Engineer: The target is the anti-anti-sigma regulatory factor from Treponema.

Target sequence: MKEIAFGELGLAAKKEKKSNIIKWTETAGIESAGKLKVELQKAIDENPLVFIDLSELEDIDLTGIQLILAAKKEADAQKKKILLKSGIPPAILEYVGACGVSFEDLIDKTESKSEESKNA

Starting minibinder: SPSPRRALDRVDPRLGGLDRYLIRLIAQGIISPEQKRKILKKVLDAIFDGEIETEEQAIRFIERLIA

Here is the predicted structure of the unmutated complex.
Amino acid sequence: MKEIAFGELGLAAKKEKKSNIIKWTETAGIESAGKLKVELQKAIDENPLVFIDLSELEDIDLTGIQLILAAKKEADAQKKKILLKSGIPPAILEYVGACGVSFEDLIDKTESKSEESKNA
Amino acid sequence: SPSPRRALDRVDPRLGGLDRYLIRLIAQGIISPEQKRKILKKVLDAIFDGEIETEEQAIRFIERLIA
Repeated sequence: MKEIAFGELGLAAKKEKKSNIIKWTETAGIESAGKLKVELQKAIDENPLVFIDLSELEDIDLTGIQLILAAKKEADAQKKKILLKSGIPPAILEYVGACGVSFEDLIDKTESKSEESKNA
Repeated sequence: SPSPRRALDRVDPRLGGLDRYLIRLIAQGIISPEQKRKILKKVLDAIFDGEIETEEQAIRFIERLIA
């Protein structure tokens, strides 16, 4: 009996959230820290490239900032990549800057427009 | 071989209270808001360098920066 009953789980989870994209909503802080930490660690362990999407985040505190910085250090230690998706709300960036932190080096720049090729 | 601490395991939610502590120091006239920003940057760096692992260590680190 080698392979039985696994095909029946119905894991046709098409359109399931990608495990390498972590989207934060509402508040990223002290109350959600444990859950966010587990999600970040799992994504980094399982993927060579991870994205954090802050586009719908409403609020962040010093704990949320620590989680992002720690995720970057964890990815580096595993020789993996972690990036913030573009579109971070200005209020979030302002608070982060007020704490002496810059996320600029973490922001995904692959969505930039390509250089125009002029071939006449 | 040493068991490396994972960087995410160094996140201590209780260190979120440092913001309130530093706000108290501003209210007492001990530091300015600009100094708070510089202190927090140094504290965060020290946490991730492994120099600070507890709230007590963080407070002592801050006290040395102010003195």

Analyst: Every structure here is a model, and every binding outcome is a prediction drawn from those models rather than a measurement.

Engineer: The first step is R6L with L15N. In the binder's loop, R6 forms a salt bridge with target D45 and touches Q41 and E74, while L15 in helix 1 grazes target L62 and Q66. What would you anticipate for binding?

Analyst: A predicted decline. The variant has no reliable placement. Leucine cannot keep the salt bridge, which may matter, but either substitution could be responsible.

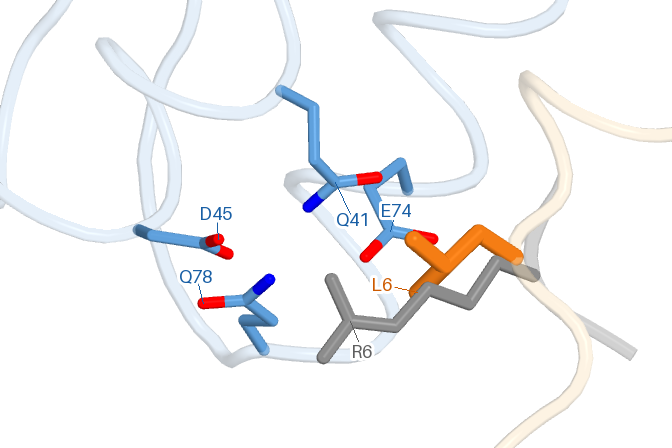
R6L near target Q41, D45, E74 and Q78, with the old side chain gray, the new one orange and target residues blue. Dashes in these pictures mark polar contacts in a single prediction; only those that persist from model to model count as bonds in the text.

Engineer: Binder K41, in helix 2, lightly touches target C99 and G100. Summarise the consequence of K41M.

Analyst: Reduced predicted binding, with an uncertain pose. Methionine has similar reach but lacks the charged tip, so this position may prefer a hydrogen-bond donor.

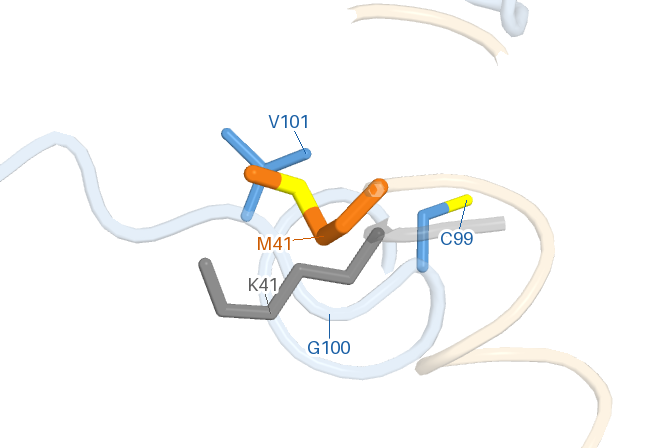
K41M beside target C99, G100 and V101.

Engineer: Binder loop residue L8 sits against target L40, Q41, A70, A71 and E74, and R37 in helix 2 against target A98 and G100. Is L8K with R37W stronger or weaker than the incumbent, our best design so far?

Analyst: Far weaker, by prediction, and no clear pose emerges. Putting a charge in a largely nonpolar pocket is plausibly costly, though the bulky tryptophan may contribute.

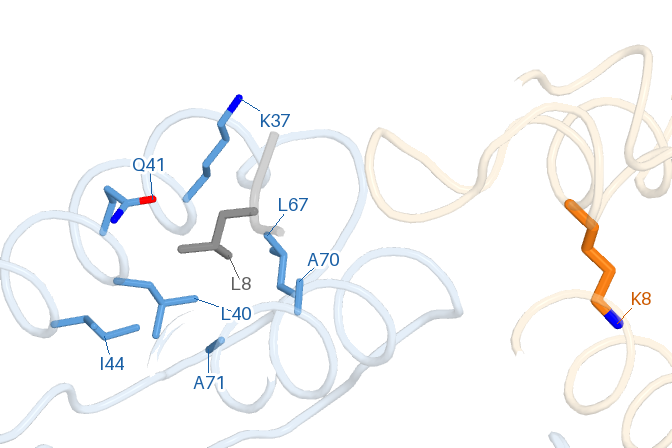
L8K laid onto the earlier design's pose, among target L40, Q41, A70 and A71.

Engineer: What would you expect from L15Y with R37Q, changing the binder's light contact with target L62 and Q66 and its packing against A98 and G100?

Analyst: A decline in modelled binding. Without a dependable pose, the contacts cannot explain it.

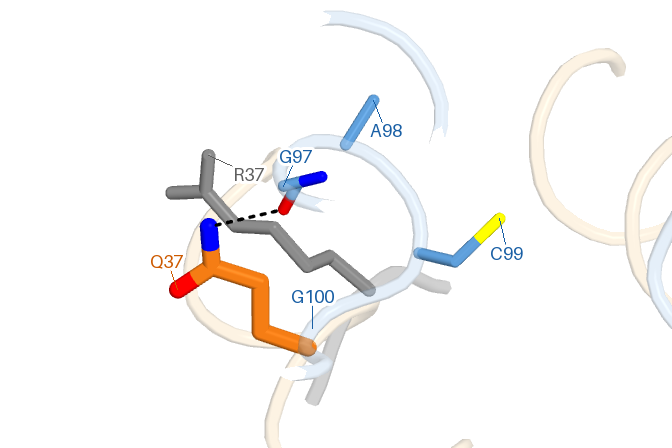
R37Q beside target G97, A98, C99 and G100.

Engineer: And the consequence of L15K alone, at that same spot beside target L62 and Q66?

Analyst: Greatly reduced predicted binding, with no settled placement. Since the leucine hardly meets the target, it may instead support the binder's own fold.

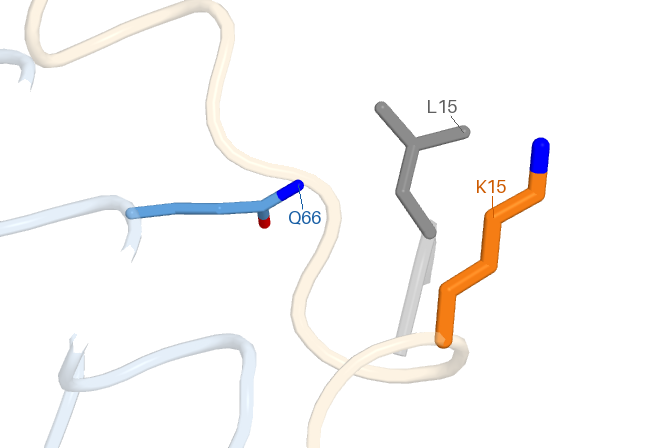
L15K near target Q66.

Engineer: Binder P13, in helix 1, rests on target I30 and A33, and I47 in helix 2 brushes target Q66. Stronger or weaker with P13K and I47R?

Analyst: Much weaker in the prediction, and the pose is unresolved. Both substitutions put long, charged side chains in nonpolar positions, and their effects cannot be separated.

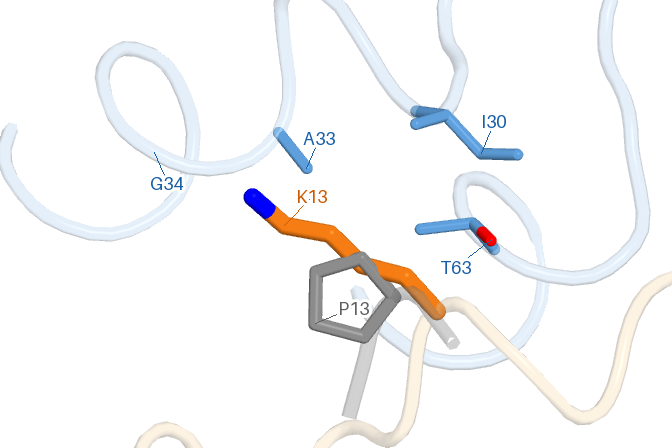
P13K near target I30, A33, G34 and T63.

Engineer: Binder loop residue V11 lies against target Q66 and L67. What do you anticipate from V11H, together with I47L at the edge of target Q66?

Analyst: A predicted decline, without a trustworthy pose. Histidine may fit poorly where a small nonpolar residue sat, but I47L could also matter.

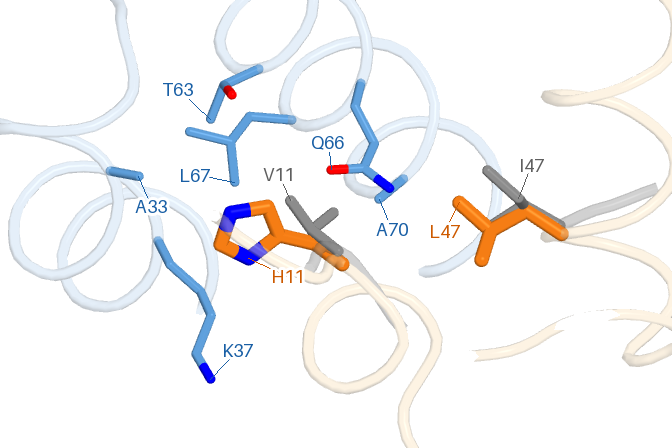
V11H and I47L with target T63, Q66, L67 and A70.

Engineer: Summarise L8F, replacing the binder leucine that contacts target L40, Q41, A70, A71 and E74.

Analyst: Greatly enhanced predicted binding, so it replaces the starting design as the incumbent. F8 keeps those contacts and adds target K37, I44 and L67, suggesting that the ring fills this pocket between helices more completely. Binder P13 gains target T63, and binder L44 trades target Q66 for L69. Binder A7 loses its packing and backbone hydrogen bond with target E74.

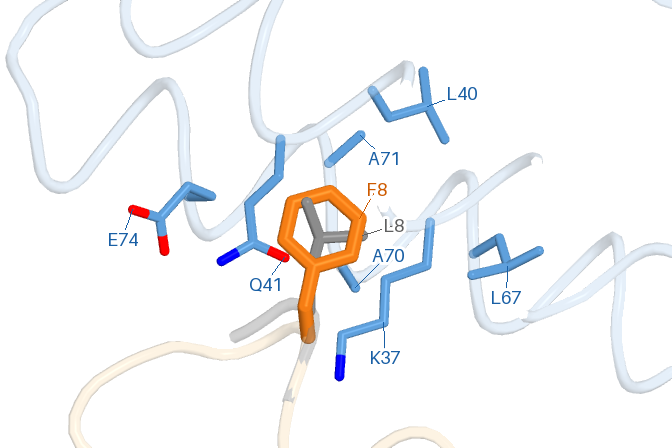
L8F among target K37, L40, Q41, L67, A70, A71 and E74.

Engineer: Binder loop residue D12 makes a backbone hydrogen bond to target Q66. Its neighbour P13 makes one to target T63 and touches I30 and A33. Is D12A with P13N stronger or weaker?

Analyst: Far weaker, as computed, with no reliable pose. Proline's rigidity may hold this stretch of backbone in place for bonding, though P13N is not isolated here.

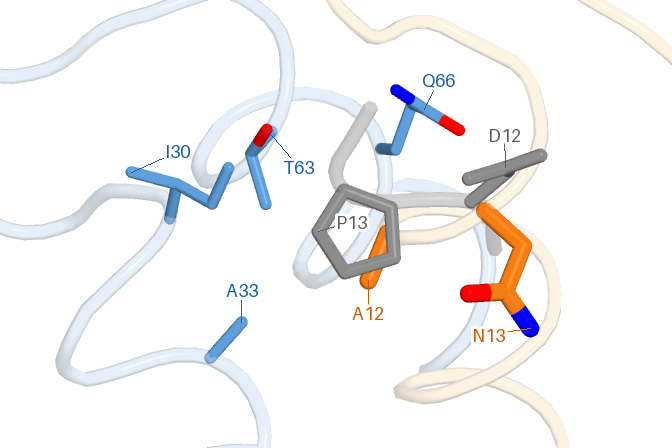
P13N and D12A laid onto the earlier design's pose, near target I30, A33, T63 and Q66.

Engineer: Binder D19, in helix 1, touches and hydrogen-bonds to target Y95, while binder K41 skims target C99 and G100. What would D19L with K41E do?

Analyst: I would expect a steep decline. The placement is uncertain, but leucine's side chain cannot make that bond and glutamate reverses the charge at 41. Either could hurt.

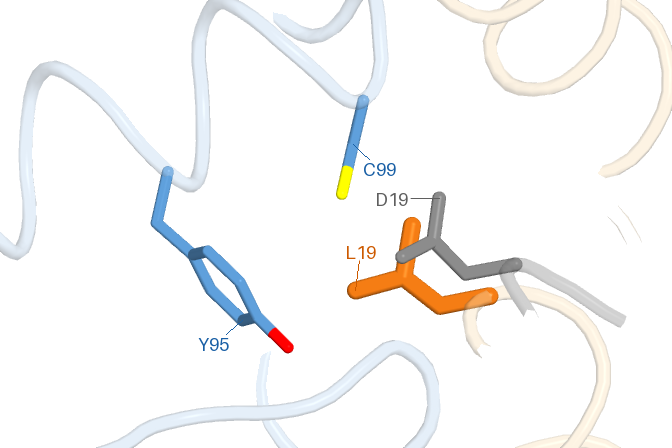
D19L beside target Y95 and C99.

Engineer: Binder G16, in helix 1, only grazes target L62, T63 and Q66. What follows from G16A plus K41R, beside target C99 and G100?

Analyst: Enhanced predicted binding, and both carry forward. R41 settles against target G100, while A16 merely brushes target D61, L62 and T63. Arginine's reach may help, as may alanine's preference for helices.

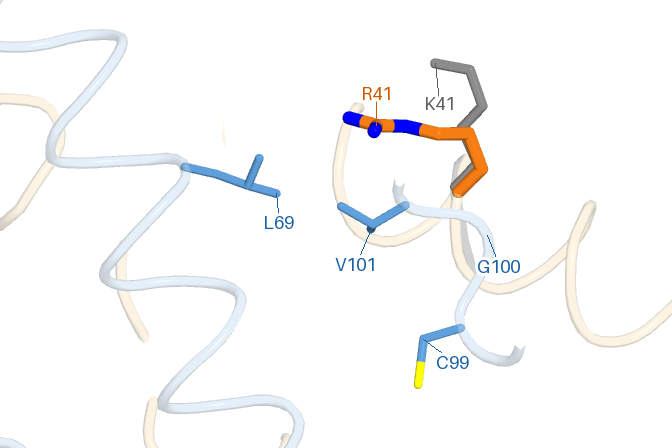
K41R near target L69, C99, G100 and V101.

Engineer: Binder F8 fills the pocket around target L40 and A70, and A27 in helix 1 has no persistent target contact. Stronger or weaker with F8L and A27K?

Analyst: Predicted to be far weaker. L8 loses target K37, I44 and L67, and K27 finds no steady partner. Binder R6 loses a salt bridge to target E74 and binder D19 its packing on target Y95, although the loop gains some contacts. The emptier pocket may contribute, or lysine may disturb the binder itself.

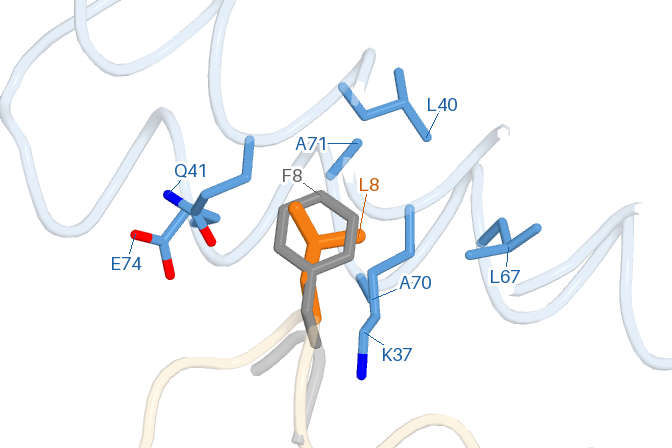
F8L among target K37, L40, L67 and A70.

Engineer: Binder G17, in helix 1, has no steady contact, and L44 in helix 2 meets target Q66 and L69. What do you anticipate from G17H with L44F?

Analyst: A predicted improvement, giving a new incumbent. F44 adds target I65 and V101, while H17 just reaches target I30. Binder L40 gains target L62, and binder K36 loses a hydrogen bond to the backbone of target A98. Broader nonpolar coverage by the ring is a plausible reason, but neither substitution is tested alone.

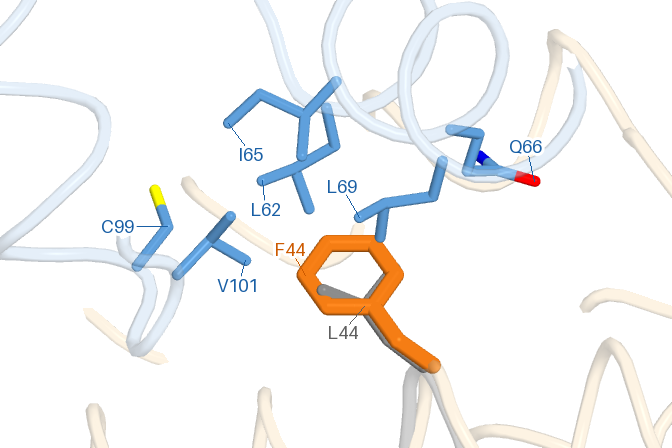
L44F among target I65, Q66, L69 and V101.

Engineer: In the binder's loop, A7 touches target A70 and K73, and D12 has its backbone bond to target Q66. Summarise A7P with D12N.

Analyst: Enhanced binding in the model, and both are kept. P7 adds target E74, binder R6 stops packing against that residue, and N12 retains the backbone bond. Proline may stiffen the loop, or removing the charge at 12 may help.

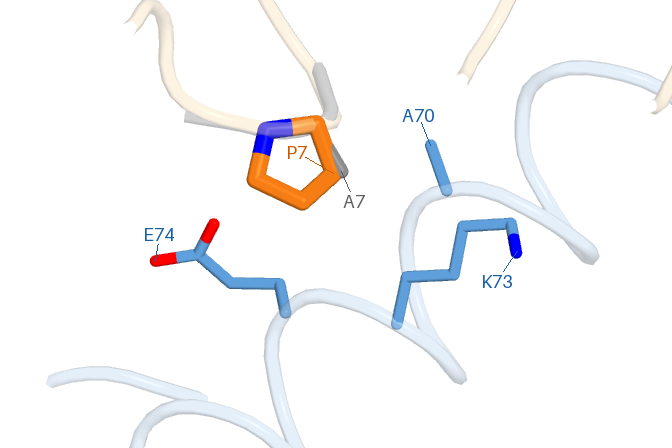
A7P beside target A70, K73 and E74.

Engineer: Binder R41 now hydrogen-bonds to the backbone of target G100, and binder F8 still occupies its pocket. Is F8L with R41N stronger or weaker?

Analyst: Neither; predicted binding is about equal, and the incumbent stays. L8 again loses target K37, I44 and L67, N41 keeps the bond, and binder I47 gains packing on target Q66. Either leucine suffices in this background or N41 offsets the loss, so the earlier drop with A27K cannot simply be blamed on F8L.

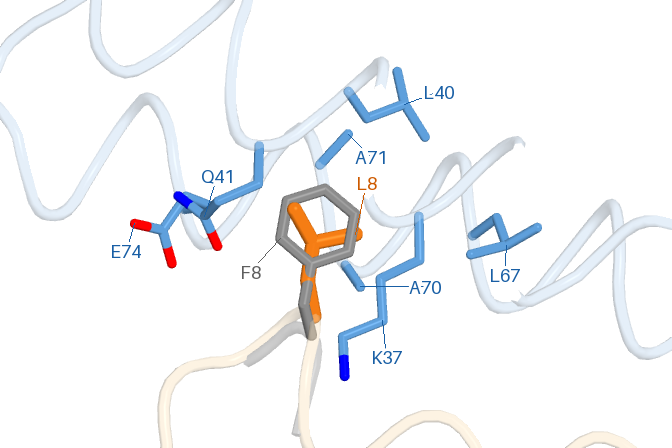
F8L with target K37, Q41, L67, A71 and E74.

Engineer: Binder D19 lies against target L62 and Y95, bonding to the latter, and binder R41 bonds to target G100. What would you expect from D19M with R41D?

Analyst: A large predicted decline. M19 keeps the packing but loses the hydrogen bond, and D41 scarcely reaches target C99 and G100. Unlike arginine or asparagine, aspartate has no side-chain donor for a backbone carbonyl. Either lost bond could explain the result.

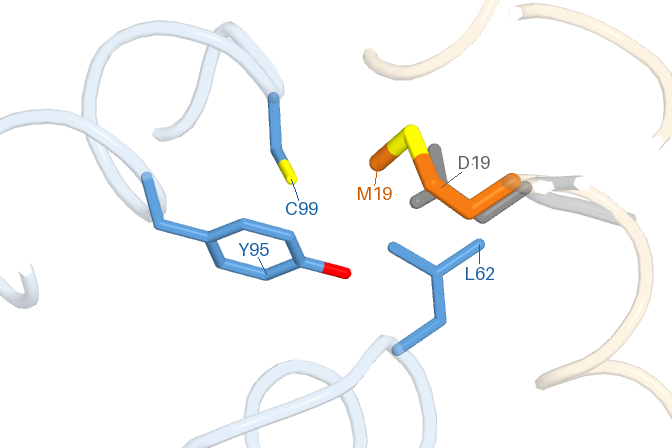
D19M near target L62, Y95 and C99.

Engineer: Binder P7 rests on target A70, K73 and E74. What is the consequence of P7A?

Analyst: Essentially unaltered predicted binding, so the incumbent keeps P7. A7 touches target A70 and makes a backbone hydrogen bond to E74, against which binder R6 packs again. Proline seems dispensable, which hints that D12N mattered more in their joint gain.

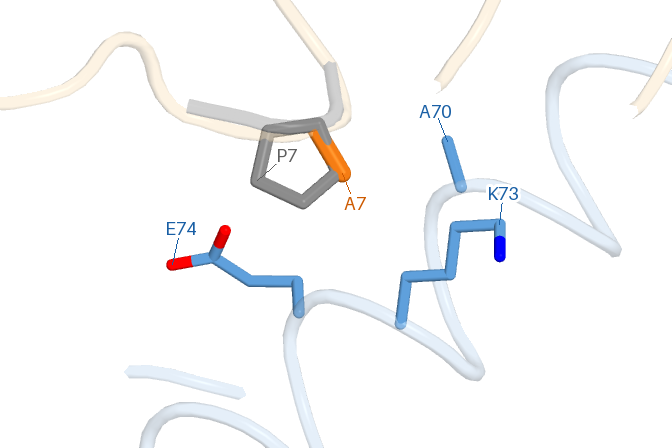
P7A beside target A70, K73 and E74.

Engineer: Which design is best overall?

Analyst: The one carrying A7P, L8F, D12N, G16A, G17H, K41R and L44F. It is predicted to bind far better than the start, with a confidently modelled interface.

Final sequence: SPSPRRPFDRVNPRLAHLDRYLIRLIAQGIISPEQKRKILRKVFDAIFDGEIETEEQAIRFIERLIA

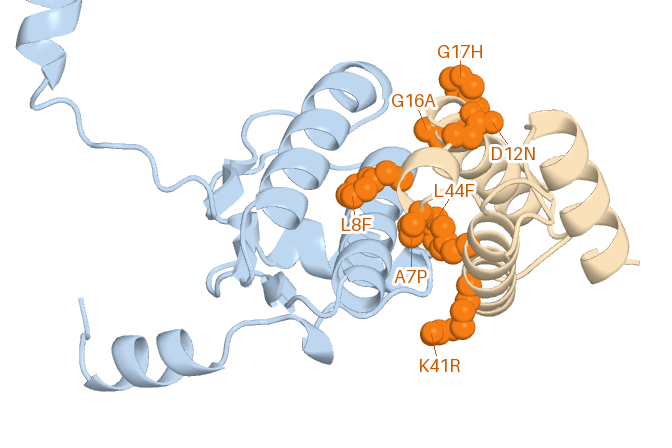
The final complex, with the target pale blue, the binder pale orange and side chains that differ from the start as orange spheres.

Engineer: What does this target want from a binder?

Analyst: The predictions favor a nonpolar anchor at binder position 8, in the pocket lined by target L40, I44, L67 and A70. Phenylalanine gives the clearest isolated gain, though leucine holds up in one combination. Around it, binder R6 and D9 form salt bridges, the first with target D45 and E74 and the second with target K37. Binder V11 supplies compact packing, N12 and P13 make backbone bonds to target Q66 and T63, and position 7 accepts alanine or proline.

Along binder helix 2, the favored design lays nonpolar L40, F44 and F48 across target L62, I65 and L69, with binder R37 against target A98 and G100. Polar contacts come from binder D19 to target Y95, and from a donor at binder 41, such as arginine, to the backbone of target G100.

The predictions disfavor lysine at binder 15 and methionine at 41. With less certainty, because the substitutions come in pairs, they also argue against a charge at 8, acidic residues at 41, nonpolar residues at 19 and replacing P13 or R37.